Biochemist: The target is CheW from Halanaerobium, a positive regulator of the chemotaxis kinase CheA, and the binder is a nanobody.

Target sequence: MNNKTSKEKQEKYIIFTLAGKQFGVHIKQTREILSSKELTLVPESPDYIAGLIDLRGMVVPVVDLQLRLNITQEANSQPENSGVIIIVELDDLTAGMMVEEVKEIKELHQEEIAELPKLAQKIDRKYIAGVGRTEGAELLMLLDLKQVLSAEEMNQLQHLDKNIVS

Starting nanobody: EVQLVESGGGTVQPGGSLRLSCEVSGTTVSENTAGWDRQAPGKQRELVATIWASGFLVYADSVKGRFAISRDKDKNTVYLEMNNLKPEDTAVYYCDVRVFPRDSGGRRVSWGQGTQVTVSS

Predicted starting complex, target first:
């Protein structure tokens, strides 16, 4: 009965950028990736809500991740094709995350994932599930989607009148 | 039921090219996410390329610039163009289709039997 299923397990991530920094979400949580999508603005929503989209009849709220994570950008300009939206699913929640650029698929072993160093980043540690360290020495921040996506707030946005999104 | 049949594998010299095909039945390829995985002897299966329903493409870093995934709606077929092949590309290549059904945490994956690619002199 003793199964060693957790040994040497690799996890697969979609790697994307925000303000030149690398982030990842688990591919099992990724439903769709969209290039350039017109968003319906939501009056009086928090600043990090970029808007709503219609995904095959489903109202999907979209989070501006750079604003959500409070990432300051000084000298970078967004390319014209910025605004890639990663559609994720978490339990019963479907939401979009607006990001700068989707780069690649990356596999990480569990031993390559560590805790976020307390002094290294201005990002609130609650949003980060772990940090990947690879041979490239570049940090890869793995998102904690439950923290990044406020399920209560996202569910409220998903139940808005569908006429707003049509 | 979803069925996938890979073909197009073979033996080539380093620097060579191959085109893999995956004929899909039981679902519409252009309405779902499709991809290619590979498994080298003694290694874990790795995801090589993905084409999302939207048409968006994502690749593993090890093949970017050398491999190209595409699909043909009329033939319900997924392709992988492999160029500048290296010995480390030697593996069994599997086509996959991913659907977000209710019973697997939001998605379901189907694979074929695979096609062997061998890169050697």
């Amino acid at each position: 009965m003793n199964n060693k299923t957790s040994k040497e397990k690799q996890e697969k991530y979609i790697i994307f950028t925000l303000a030149g920094k690398q982030f990842g979400v688990h591919i099992k949580q990724t439903r769709e990736i969209l290039s350039s999508k017109e968003l319906t603005l939501v009056p009086e929503s928090p600043d990090y809500i970029a808007g709503l989209i219609d995904l095959r009849g489903m109202v999907v709220p979209v989070v501006d991740l750079q604003l959500r994570l409070n990432i300051t950008q000084e000298a970078n300009s967004q390319p014209e094709n910025s605004g890639v939206i990663i559609i994720v699913e978490l339990d019963d929640l479907t939401a979009g995350m607006m990001v700068e650029e989707v780069k690649e698929i990356k596999e990480l072993h569990q031993e390559e994932i560590a805790e976020l160093p307390k002094l290294a980043q201005k990002i609130d540690r609650k949003y980060i599930a772990g940090v990947g360290r690879t041979e490239g020495a570049e940090l890869l921040m793995l998102l904690d989607l439950k923290q990044v996506l406020s399920a209560e707030e996202m569910n409220q946005l998903q139940h808005l009148d569908k006429n707003i999104v049509s | 039921e979803v069925q996938l049949v890979e073909s197009g594998g073979g033996t080539v010299q380093p620097g060579g090219s191959l085109r893999l095909s995956c004929e899909v039945s039981g679902t519409t390829v252009s309405e779902n996410t499709a991809g290619w995985d590979r498994q080298a002897p003694g290694k874990q299966r790795e995801l090589v390329a993905t084409i999302w329903a939207s048409g968006f493409l994502v690749y593993a870093d090890s093949v970017k610039g050398r491999f190209a995934i595409s699909r043909d709606k009329d033939k319900n077929t997924v392709y992988l163009e492999m160029n500048n092949l290296k010995p480390e590309d030697t593996a069994v290549y599997y086509c996959d289709v991913r659907v977000f059904p209710r019973d697997s945490g939001g998605r379901r994956v189907s694979w074929g039997q695979g096609t062997q690619v061998t890169v050697s002199s």

Where do they meet?

Structural biologist: Mostly on the target's strands, around R31 to S35 and V102 to E107, where hydrophobic and charged side chains lie close together. Numbering is sequential along each chain, not an antibody scheme. Every structure and change in binding here is computed, with no measurement to confirm it. Each variant is compared with the baseline, the best design so far.

Biochemist: What happens with V58H/Y59A/R107F in the nanobody?

Structural biologist: It comes out far behind in the prediction. In the baseline's CDR2, V58 rests against target E104 and I105, and Y59 forms a backbone hydrogen bond with that same I105. In CDR3, R107 touches target K28. The variant cannot be placed reliably, so its contacts are unknown and no single swap takes the blame.

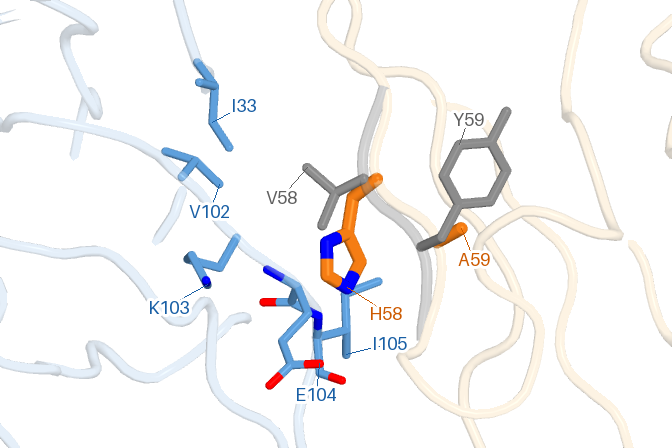
V58H/Y59A laid onto the baseline pose, with old side chains gray, new ones orange, and target I33 and V102 to I105 blue. These views use one predicted model apiece and draw its polar contacts as dashes; the text counts only contacts that most of the models share.

Biochemist: And W52H, in CDR2?

Structural biologist: Predicted affinity decreases sharply. The tryptophan lies across target T30, R31, E32 and I33, while histidine yields no dependable binding mode. A smaller, more polar ring probably covers that stretch poorly.

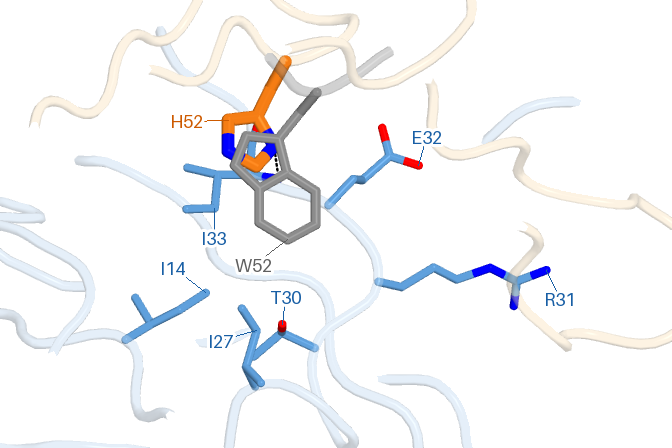
W52H beside target I14, I27 and T30 to I33.

Biochemist: What does Y59I do?

Structural biologist: It is strongly disfavored by the calculation. The tyrosine bonds to target I105 through its backbone, which isoleucine could also do, yet the complex becomes uncertain. That contact doesn't explain the result; perhaps the ring supports the nanobody's local structure.

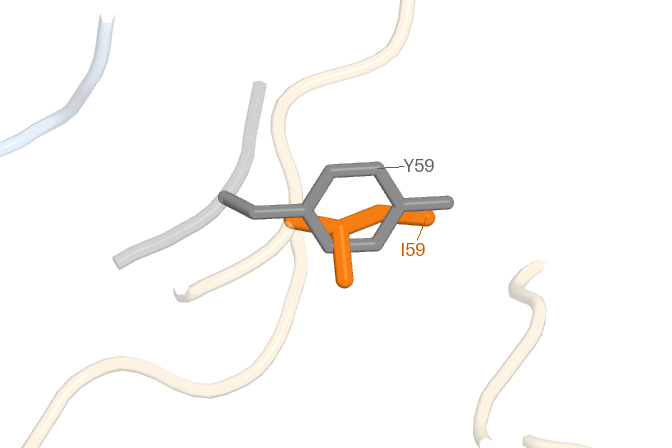
Y59I, with no target residue near enough to draw.

Biochemist: How about S54P/F56Y/F100H?

Structural biologist: That variant is far inferior by the score. In CDR2, S54 hydrogen-bonds to target E32 and the backbone of I33, while F56 nestles against target I33, S35, V84 and V102. CDR3's F100 meets target T30, R31 and E89. No trustworthy arrangement emerges after the swaps. Proline lacks both serine's hydroxyl and its backbone NH, and both ring positions become more polar, so any of the three could contribute.

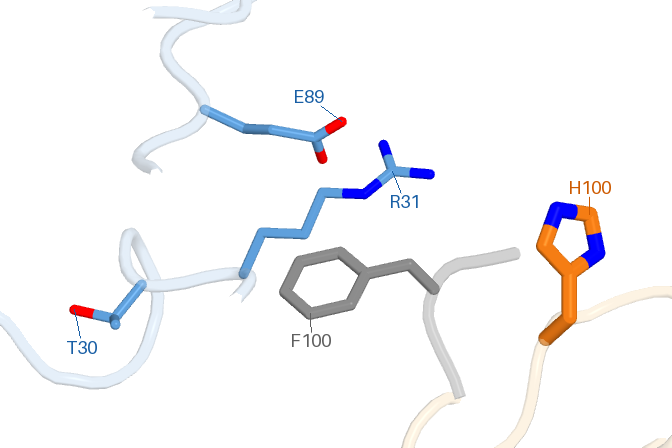
F100H laid onto the baseline pose, near target T30, R31 and E89.

Biochemist: What of E31D/F56L/G106R?

Structural biologist: It is predicted to be highly deleterious. Beforehand, E31 in CDR1 only grazes target R56, and G106 in CDR3 has no lasting partner; afterward, the docking is unreliable. Losing the F56 ring from the hydrophobic patch around target I33 is a plausible cause, but that swap isn't isolated.

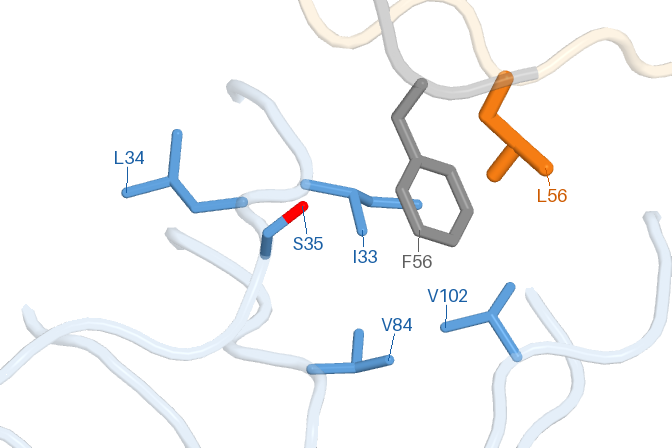
F56L among target I33, L34, S35, V84 and V102.

Biochemist: And F56Y/V58Q/G106F?

Structural biologist: The calculation heavily disfavors it. F56 and V58 normally cover a surface that includes target I33, V102 and I105, and the variant has no credible bound structure. Burying a new hydroxyl and amide there may be costly, though replacing the flexible CDR3 glycine with a bulky ring could also matter.

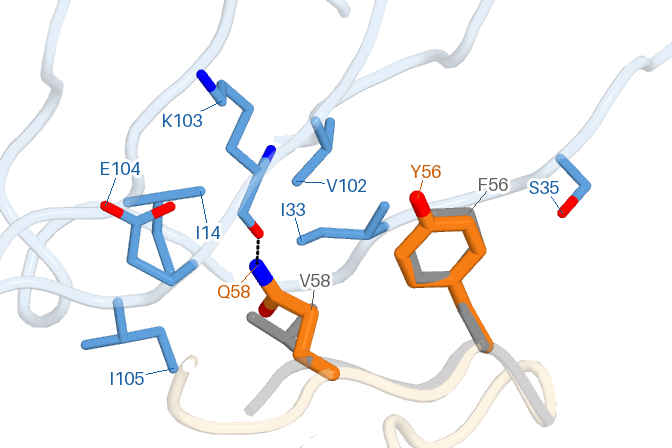
F56Y/V58Q near target I14, I33, S35 and V102 to I105.

Biochemist: What about V58L alone?

Structural biologist: It is predicted to be about neutral, so the starting design remains the baseline. Leucine keeps valine's contacts with target E104 and I105 and also reaches I14 and V102. Meanwhile, binder F56 loses target S35, and binder F100 loses target T30. The longer hydrophobic side chain seems to fit, with gains and losses perhaps cancelling.

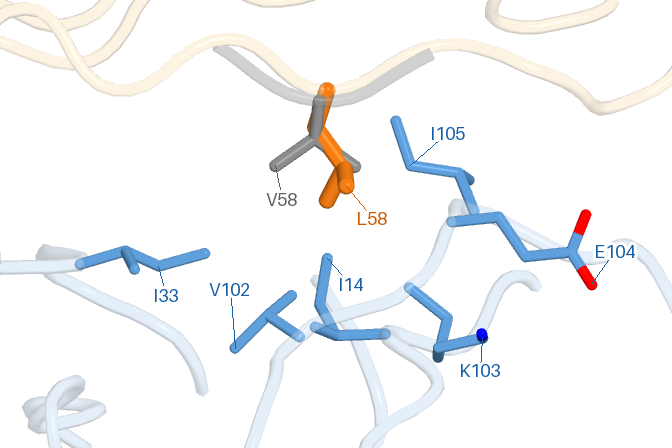
V58L beside target I14, I33 and V102 to I105.

Biochemist: How does R98E/F100R/R102E, all in CDR3, fare?

Structural biologist: It comes out behind in the prediction. Binder position 98 gives up its contact with target I27, and 102 has no stable partner either way. The new R100 lies against target R31, hydrogen-bonds to the T30 backbone and forms a salt bridge with E89. However, the nanobody shifts: its W52 trades target R31 for I27, its R107 bonds to the backbone of that isoleucine, and its D37 approaches the like charge of target E107. An attractive new salt bridge need not improve the whole interface.

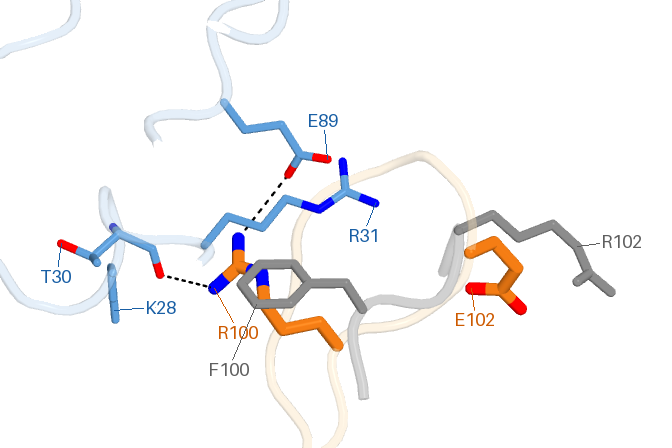
F100R/R102E with target K28, T30, R31 and E89.

Biochemist: And F100Y/R102E/V109T, in the same loop?

Structural biologist: This variant is superior by the score and becomes the baseline, with all three swaps carried forward. Y100 leans on target R31 alone, whereas phenylalanine also met T30 and E89. Binder positions 102 and 109 make no persistent contact before or after. The contacts don't account for the gain, and no one swap can claim it.

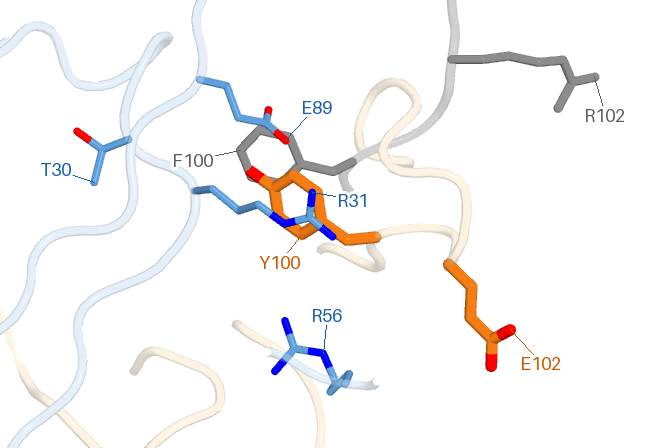
F100Y/R102E with target T30, R31, R56 and E89.

Biochemist: What does W52F do on that background?

Structural biologist: Predicted affinity increases, and F52 joins the baseline. Phenylalanine covers the same target stretch as tryptophan, T30 to I33, and binder Y100 now reaches target E89. Given the histidine result, I infer that a smaller ring suits this spot provided it is nonpolar.

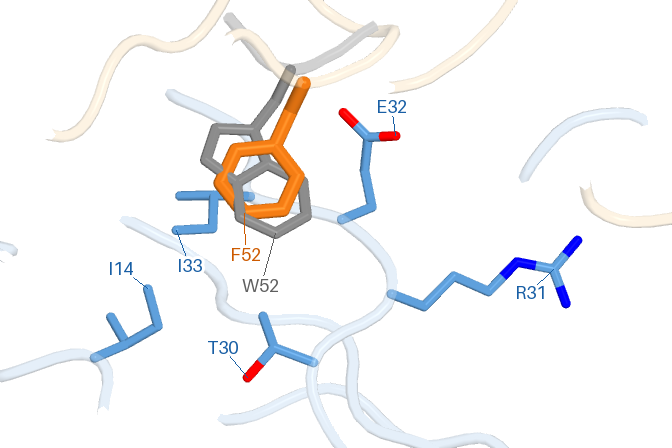
W52F beside target I14 and T30 to I33.

Biochemist: How about T50D/S54T/Y100W?

Structural biologist: It falls far behind in the prediction. In the baseline, CDR2's T50 brushes target I105, S54 bonds to target E32 and I33, and Y100 sits against target R31 and E89. The variant finds no convincing placement. A charge beside isoleucine, an extra methyl amid the hydrogen bonds or a larger ring could each be responsible.

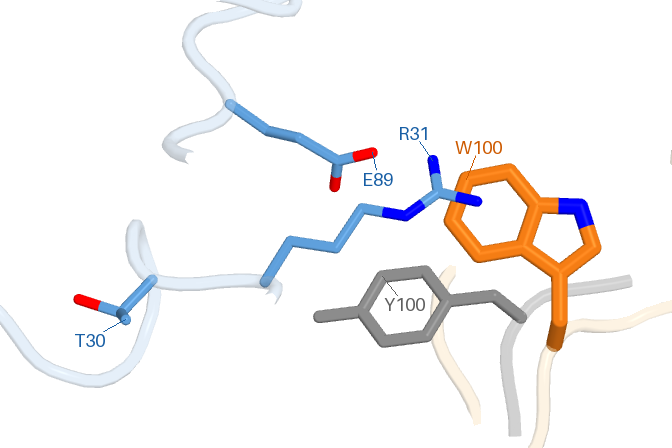
Y100W laid onto the baseline pose, near target T30, R31 and E89.

Biochemist: And A53S/V58I/R98S?

Structural biologist: By the score, it is greatly inferior. In CDR2, A53 hardly meets target E32, whereas serine hydrogen-bonds to target R56. I58 retains valine's contacts with target E104 and I105, and S98 drops arginine's now marginal ones with target I27 and T30. Elsewhere, binder F52 loses target T30 and R31, and framework L47 loses target I27. That lost packing may outweigh the new bond, though which swap causes it is unclear.

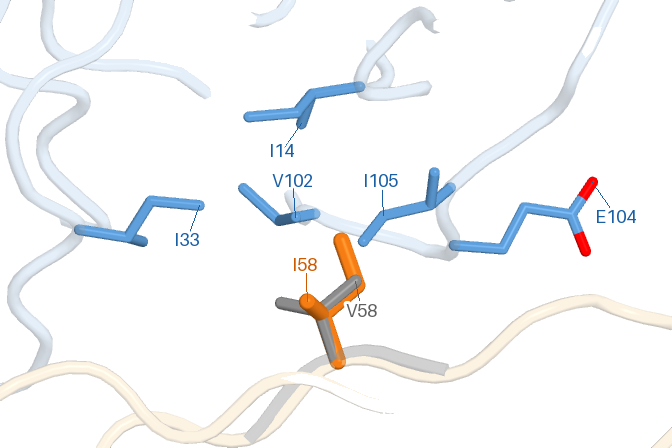
V58I among target I14, I33, V102, E104 and I105.

Biochemist: What happens with F56E?

Structural biologist: The swap is predicted to be severely deleterious. Phenylalanine sits against target I33, V84 and V102, and with glutamate the binding geometry is unresolved. Those hydrocarbon side chains presumably offer a carboxylate nothing to replace the water it would shed.

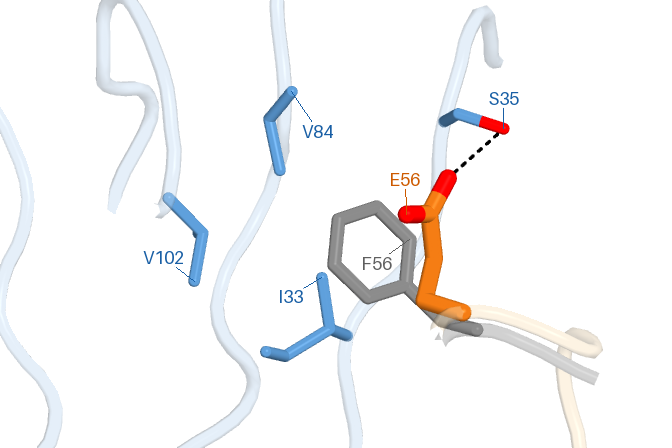
F56E near target I33, S35, V84 and V102.

Biochemist: And F52D?

Structural biologist: There is a large decrease in predicted affinity. The ring spanning target T30 to I33 is gone, and no reliable complex remains. Aspartate is probably too short and polar to cover that surface, and target E32 may repel it.

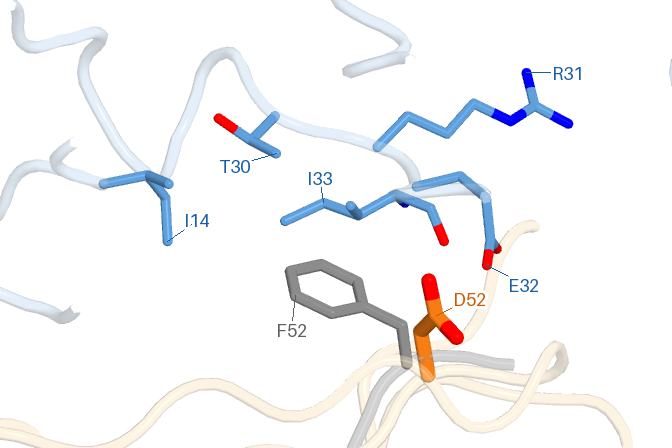
F52D laid onto the baseline pose, beside target I14 and T30 to I33.

Biochemist: What about R98T alone?

Structural biologist: It is favored by the calculation and enters the baseline. Arginine only skims target I27 and T30, and threonine has no consistent target contact, but binder Y100 gains a hydrogen bond to the backbone of target T30. The benefit may be indirect, through how CDR3 settles. Glutamate and serine here came with other swaps, so their own effects are unknown.

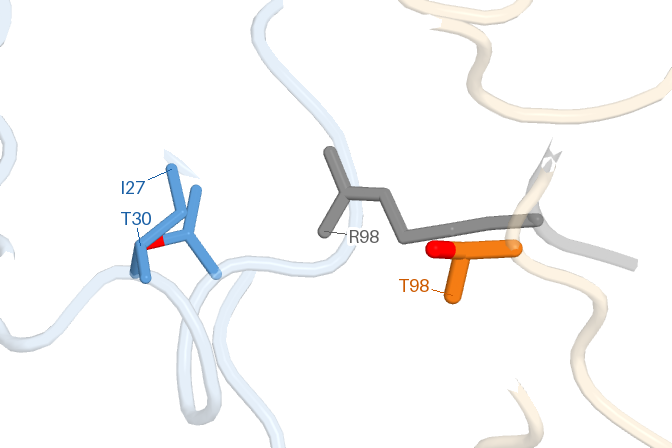
R98T with target I27 and T30.

Biochemist: And L57T, in CDR2?

Structural biologist: Predicted affinity is essentially unchanged, so the baseline keeps leucine. Neither residue engages the target steadily, which may explain the tolerance even though both neighbors in the chain are at the interface.

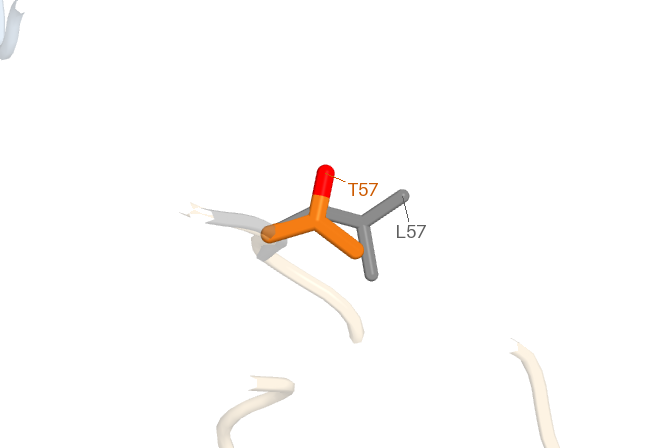
L57T, with no target residue close enough to show.

Biochemist: Which design is best overall?

Structural biologist: The one carrying W52F/R98T/F100Y/R102E/V109T. It comes out far ahead of the start in the prediction, with a confidently modelled interface.

Its sequence is: EVQLVESGGGTVQPGGSLRLSCEVSGTTVSENTAGWDRQAPGKQRELVATIFASGFLVYADSVKGRFAISRDKDKNTVYLEMNNLKPEDTAVYYCDVTVYPEDSGGRRTSWGQGTQVTVSS

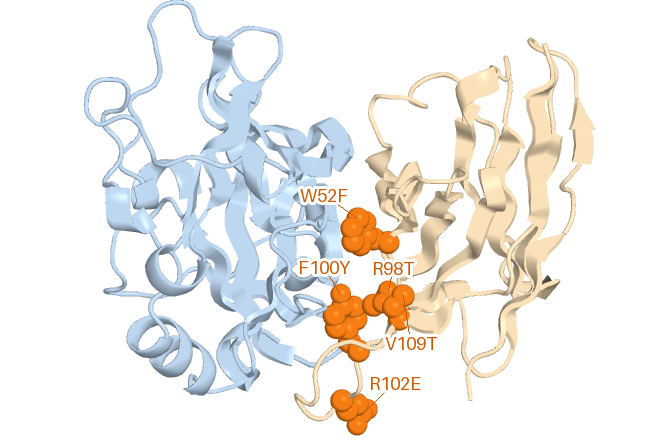
The whole final complex, with the target pale blue, the binder pale orange and side chains that differ from the start as orange spheres.

Biochemist: So what does this target want from a binder?

Structural biologist: The predictions favor a CDR2 that combines nonpolar packing with hydrogen bonds. They prefer phenylalanine at 52, over target T30 to I33, and retain it at 56, against target I33 and V102. Valine or leucine suits 58, beside target I105. S54 bonds to target E32 and I33, and Y59 pairs with the target's backbone, with its side chain apparently mattering too.

In CDR3, they favor threonine over arginine at 98. Y100 engages target T30, R31 and E89, although its benefit is never separated from R102E/V109T, and R107 rests on target K28. The framework contributes as well, untested by any swap: L47 contacts target K12, I27 and I105, and K64 forms a salt bridge with target E104.

The clearest things to avoid, by these calculations, are histidine or aspartate at binder position 52, glutamate at 56 and isoleucine at 59. Combinations that add polar contacts while disturbing the existing packing are also disfavored.